Designing a minibinder for a hemerythrin domain-containing protein

The target is a hemerythrin domain-containing protein from Actinomycetes.

Target sequence: MGEALRLVHDAFRRELALIRKEAAQAGPRLGAQLRVNCLTLCGGLHYHHTQEDGGMFPALAGRHPELAPVMDRLGREHERMAVLLGELQDTLSAAHPDADAVRAEVERLTGLLEEHLTYEEEQLIPFLDAPGT

Starting binder: QKSKSGGDDDDVDEYIYIIIITDLLQFLKLKEIAKLVLKKADDDDDDDDEIISIARAAKRAIA

Backbone model:
Amino acid sequence: MGEALRLVHDAFRRELALIRKEAAQAGPRLGAQLRVNCLTLCGGLHYHHTQEDGGMFPALAGRHPELAPVMDRLGREHERMAVLLGELQDTLSAAHPDADAVRAEVERLTGLLEEHLTYEEEQLIPFLDAPGT
Amino acid sequence: QKSKSGGDDDDVDEYIYIIIITDLLQFLKLKEIAKLVLKKADDDDDDDDEIISIARAAKRAIA
Repeated sequence: MGEALRLVHDAFRRELALIRKEAAQAGPRLGAQLRVNCLTLCGGLHYHHTQEDGGMFPALAGRHPELAPVMDRLGREHERMAVLLGELQDTLSAAHPDADAVRAEVERLTGLLEEHLTYEEEQLIPFLDAPGT
Repeated sequence: QKSKSGGDDDDVDEYIYIIIITDLLQFLKLKEIAKLVLKKADDDDDDDDEIISIARAAKRAIA
């Protein structure tokens, strides 16, 4: 199960790296590709966090009560990222999106997401890979 | 020693696995939709209307 979690997280990491590269290369006008790819990542991350908060995290914490503080931190990090994703979506929906604002928001998201995914993997994968006894 | 695990533990493992796999498949599906949207944007000469249409579709998918 840890491999499957890494696969989904690596898909998000790869997409964000692509978006960072596209944002760095963009001129003052944002192209459709960058806007679509950002909105795709925002939708994917929203769905991912919703499935974790409502499904995987409660199921895993029910089996491993010692994970309750870990799940609390992960949930707070999801709330923080939801604010950033909302800001990015709002910026991209403006009639004249500010390219510098998009770049700054993508960099903030990159930092928070990488810390979040690393922590989640370090804390949860040992429990996901533990054999049933 | 430990008693044998029952079907309850296997059900939780299967539930978690299905969530993770469904999550991956959903993201891959979103990326395929994005490719199709971008391909249509290239074929049409509409730039502003296409961006507004993309924003509406993304908002619907999230809502």

All structures and binding outcomes here are computed predictions, not measurements.

1. Is it true that the S5→Q, F27→A design binds about as well as the starting binder, the current lead? No, it is predicted to bind far worse. Binder S5, in a loop, has no lasting contact, but F27 in helix 1 lies against target A11, F12, E15, T40, L41 and G44. Losing that ring is the likelier cause, though the new complex cannot be modelled reliably.

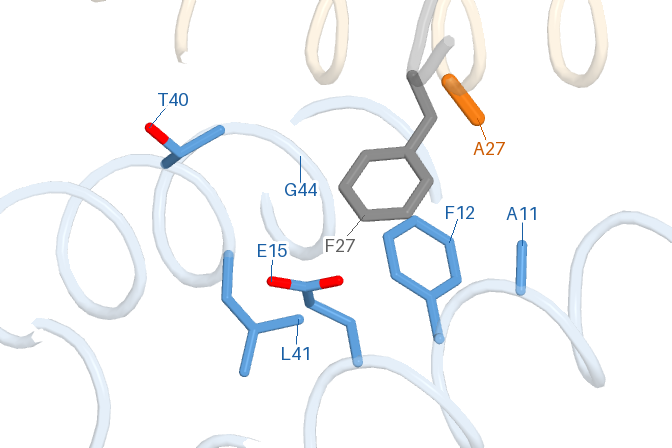
F27→A, with the old side chain gray, the new one orange, and target A11, F12, E15, T40, L41 and G44 blue. In every panel, a dashed line is a polar contact in that particular model; only those that persist from model to model count as bonds in the text.

2. Do Y15→Q and F27→M reduce the binder's affinity? Yes, predicted affinity falls sharply. Helix 1 gives up both the F27 ring and the Y15 ring, which covers target G55 and A59. Flexible chains may replace these flat surfaces poorly, but no dependable pose emerges, and neither change can be blamed alone.

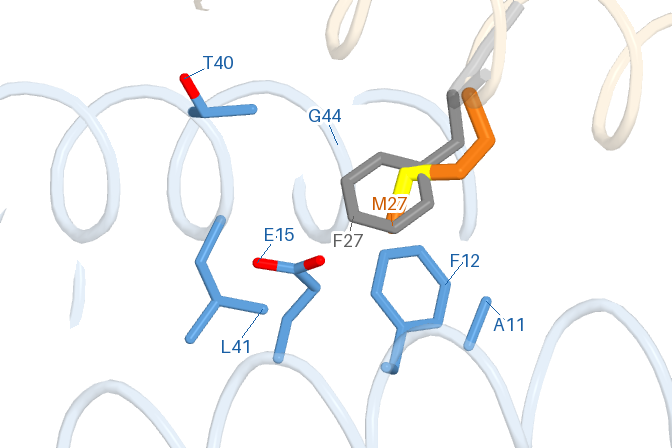
F27→M beside target A11, F12, E15 and L41.

3. Would D23→E with F27→L be preferred over the current lead? No, the lead is predicted to bind far better. Binder D23, in helix 1, touches target V8 and Y47 and hydrogen-bonds to H48. Glutamate may overreach that partner, and leucine may underfill the F27 site, though the new placement is too uncertain to tell.

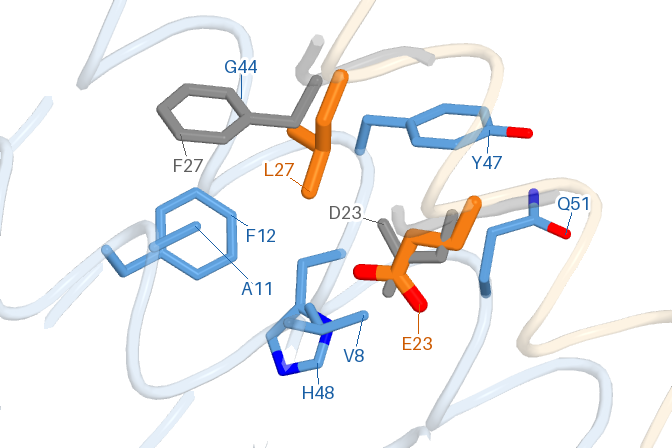
D23→E and F27→L near target V8, F12, Y47 and H48.

4. The L24→R, L38→A design and the current lead bind about equally: true or false? False; its predicted binding is worse. In helix 1, L24 meets target V8, while L38 meets target A32, Q33 and V36. A charge beside valine or the loss of nonpolar surface could hurt, but there is no trustworthy pose to consult.

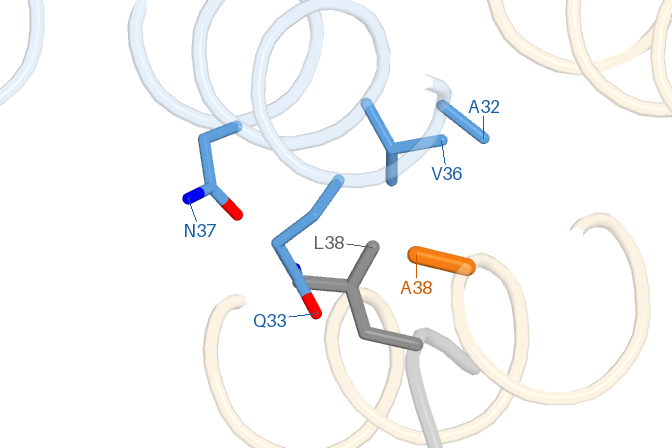
L38→A beside target A32, Q33, V36 and N37.

5. Does A55→Y weaken binding? No, it raises predicted affinity, and this design becomes the current lead. In helix 2, alanine only grazes target L39, whereas tyrosine lies against V36, L39 and T40 and hydrogen-bonds to T40. The ring probably fills unused space while its hydroxyl finds a polar partner. Elsewhere, binder D48 reaches target A32, and binder D23 leaves target V8.

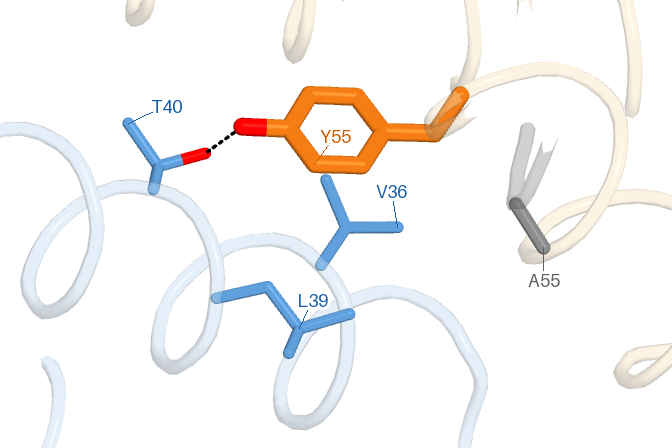
A55→Y with target V36, L39 and T40, the old binder laid onto the new pose.

6. Would G7→F be a better choice than the current lead? No, the two are predicted to bind about equally, so the lead stays. Neither residue makes lasting target contact from this spot early in helix 1, so the ring apparently has nothing to rest on.

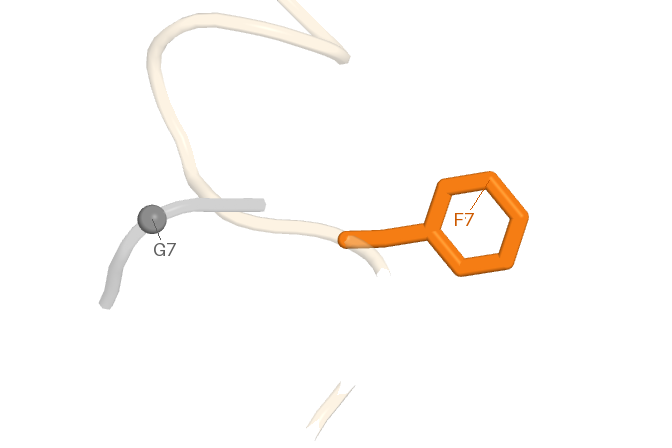
G7→F, the old binder laid onto the new pose, with no target residue near enough to draw.

7. Is binding about the same with D49→N and R56→I? No, it is predicted to improve, and both helix 2 changes join the current lead. D49 forms a salt bridge with target R35; N49 hydrogen-bonds to R35 and to the backbone of target A95, against which it also rests. Binder R56 brushes target L39 and S93, and I56 only S93. Binder D23 gains target Q51, while binder I52 loses target V36. An amide's ability to both donate and accept hydrogen bonds may explain the gain, but neither change is tested alone.

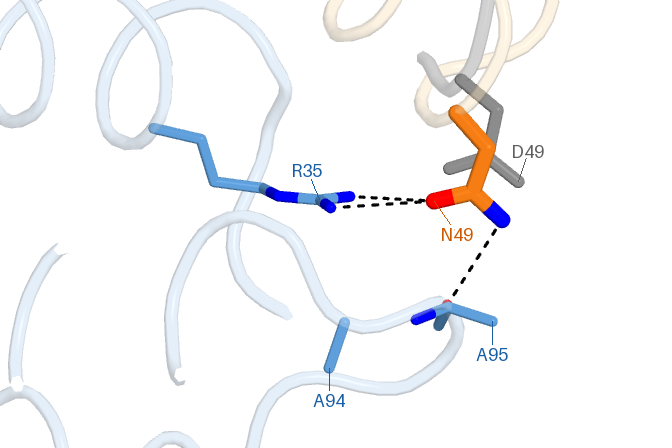
D49→N beside target R35, A94 and A95.

8. Do F27→H and Y55→L lower affinity? Yes, by a large predicted margin. Histidine keeps target F12 and hydrogen-bonds to E15, but loses A11, T40, L41 and G44. Leucine keeps target V36 and L39 but gives up T40 and its hydrogen bond. Both smaller side chains cover less, and new contacts from binder L30 and K31 apparently cannot compensate.

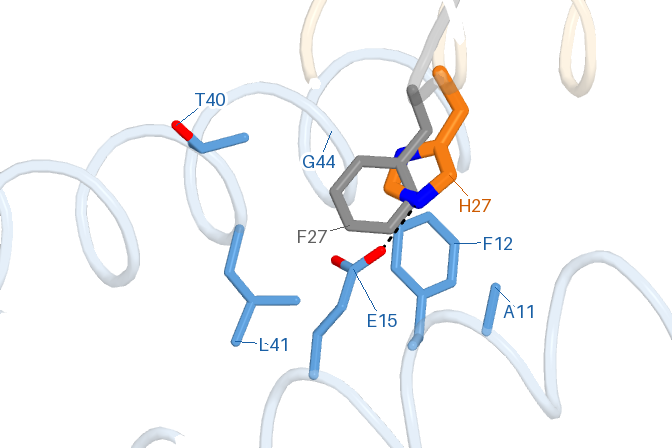
F27→H beside target A11, F12, E15 and T40.

9. Would D9→G be favored over the current lead? No, predicted binding is similar, and D9 stays. This helix 1 aspartate touches T133 at the target's end, while glycine just skims target R63. The terminal contact seems to contribute little.

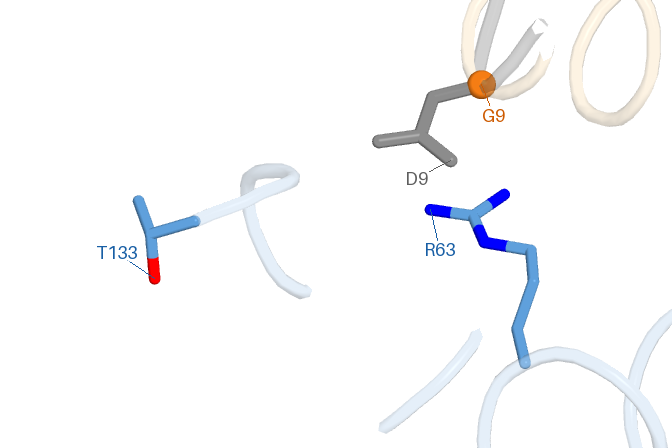
D9→G near target R63 and T133.

10. The Y15→F design binds about as well as the current lead: true or false? True, as modelled, so the lead is unchanged. Both rings cover target G55 and A59, suggesting that the tyrosine hydroxyl is dispensable.

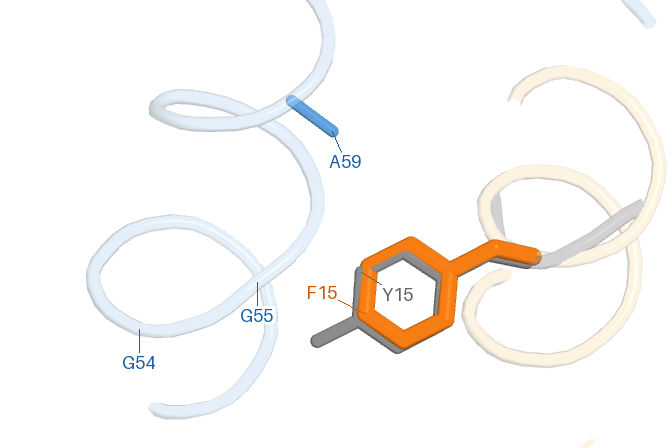
Y15→F beside target G54, G55 and A59.

11. Does I56→P cost affinity? Yes, predicted binding is weaker. Isoleucine only brushes target S93, and proline makes no lasting contact. However, neighboring binder Y55 loses its packing against target T40, and binder D23 loses target Q51. Proline lacks the backbone NH that helices rely on, so it may distort helix 2.

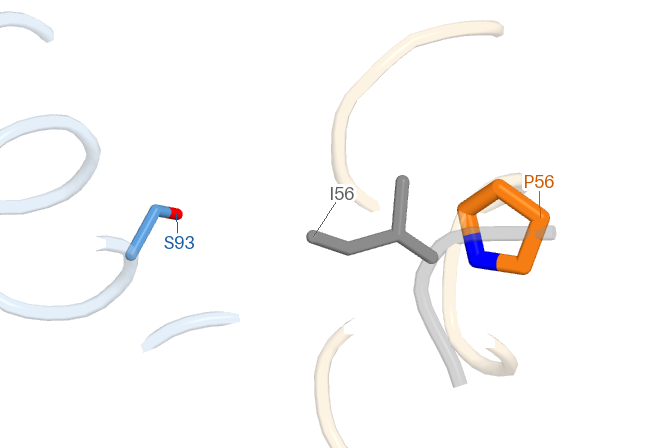
I56→P near target S93.

12. Would I51→S engage the target better than the current lead? No, the lead is expected to bind better. From helix 2, isoleucine sits against target A32, which serine scarcely reaches; binder L24 also loses target V8. A short polar side chain probably covers this alanine poorly.

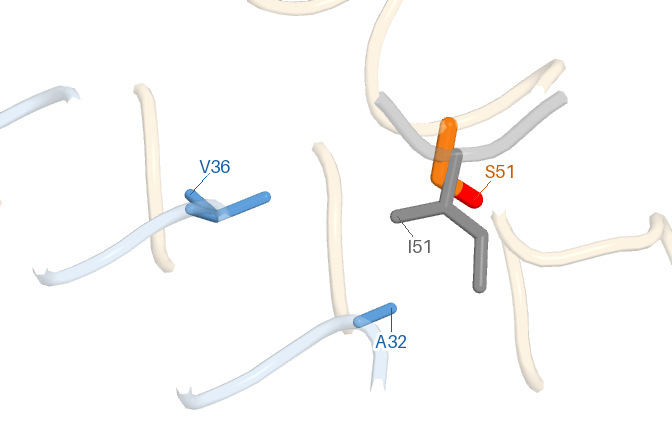
I51→S beside target A32 and V36.

13. Is it true that Q26→Y with L38→G leaves binding about level? Yes, according to the prediction, and neither is kept. In helix 1, either residue at 26 touches target Y47. Glycine loses the leucine's hold on target A32 and V36 and only grazes Q33. New backbone hydrogen bonds, from binder D9 to target R63 and binder A34 to target Q33, may compensate. This tolerance hints that L24→R was the greater problem in design 4.

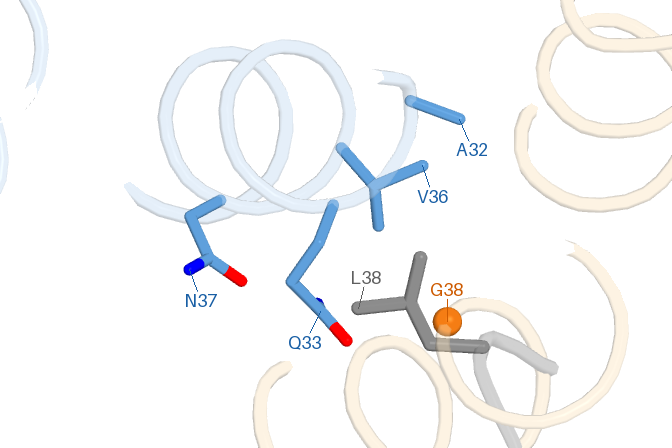
L38→G beside target A32, Q33, V36 and N37.

14. Do Y15→P and K31→Y reduce affinity? Yes, the predicted drop is large. Helix 1 loses the ring over target G55 and A59, along with K31's salt bridge to target E15. Proline may also bend the helix, but without a credible pose these causes remain guesses.

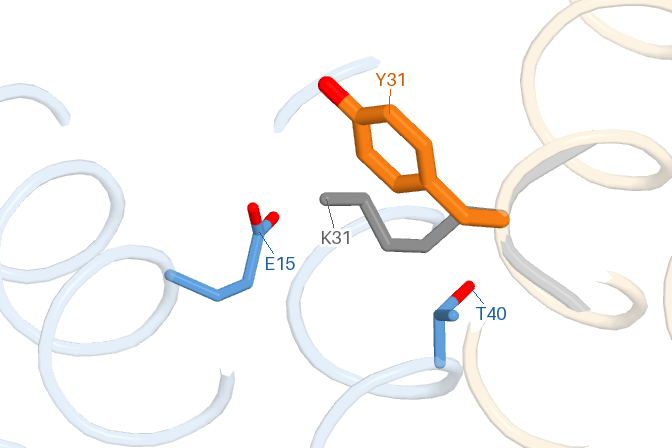
K31→Y near target E15 and T40.

15. Would V12→T with I16→T be preferred to the current lead? No, it is predicted to bind worse. In helix 1, position 12 shifts from target R63 to A59, while position 16 keeps target M1 and M56 but loses A59 and L60. Binder I19 also slips off target M56. Threonine is plausibly too polar, and at 16 too short, for this greasy patch.

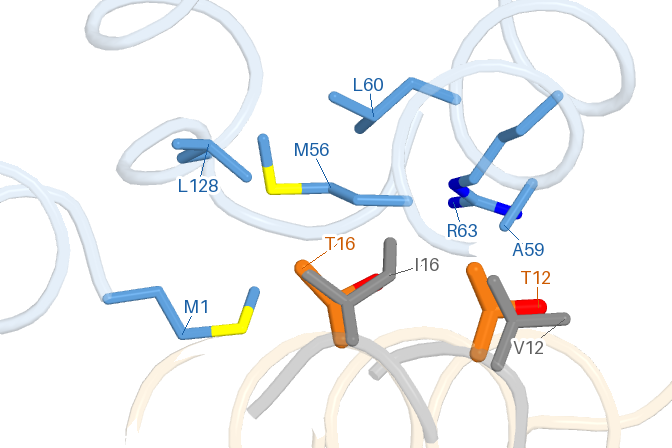
I16→T and V12→T near target M1, M56, A59, L60 and R63.

16. The V12→I, Y55→K design matches the current lead: true or false? False; its predicted binding is far worse. Isoleucine touches target R63 as valine does, but lysine loses the tyrosine's whole grip on target V36, L39 and T40. Binder D48 also leaves target A32, and binder N49 loses its hydrogen bond to target R35. Placing a flexible, charged chain at this largely nonpolar patch is the likelier cause.

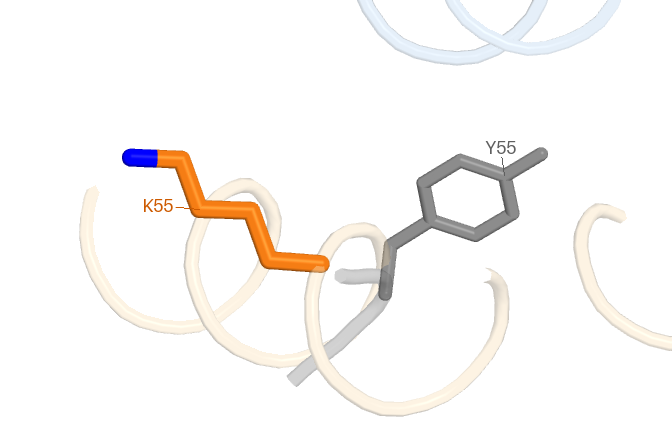
Y55→K, the old binder laid onto the new pose, with no target residue near enough to draw.

17. Do D23→S and L24→H weaken binding? No, they raise predicted affinity, and both enter the current lead. Serine loses target Q51 but retains Y47 and the hydrogen bond to H48, so that bond needs no carboxylate. Histidine keeps the leucine's contact with target V8 and adds L7. Binder L30 and K31 gain packing against target G43 and T40, respectively. Burying less charge or covering more surface could help; the changes are not tested separately.

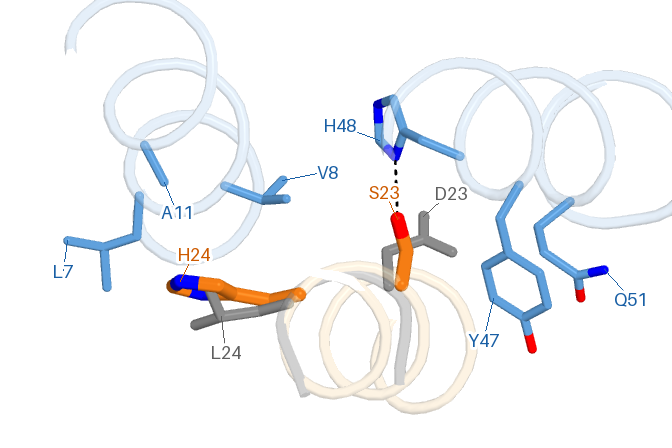
D23→S and L24→H near target L7, V8, Y47 and H48.

The best design overall carries D23→S, L24→H, D49→N, A55→Y and R56→I, and is predicted to bind far better than the starting binder.

Final sequence: QKSKSGGDDDDVDEYIYIIIITSHLQFLKLKEIAKLVLKKADDDDDDDNEIISIYIAAKRAIA

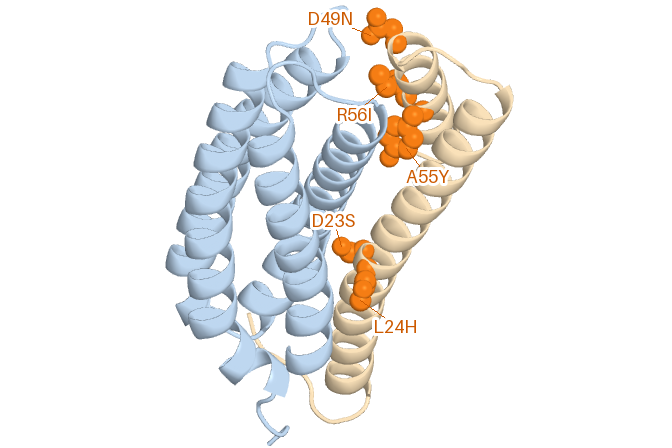
The final complex, with the target pale blue, the binder pale orange and the changed side chains as orange spheres.

What does this target want from a binder? The predictions favor a large aromatic residue on each binder helix: F27 against target A11, F12 and L41, and Y55 across target V36, L39 and T40. Only Y55 improves predicted binding as a lone change. Nonpolar support comes from binder I16 against target M56 and L60, binder I51 against target A32, and tyrosine or phenylalanine at 15. The favored paired changes put neutral hydrogen-bonding residues at 23 and 49, facing target H48 and R35 respectively, and histidine at 24 beside target L7 and V8.

The predictions argue against proline within the helices, smaller or charged replacements for the aromatic anchors, and short polar residues at 16 or 51, although much of that evidence comes from paired changes. The changes tried at binder positions 7 and 9 make little predicted difference.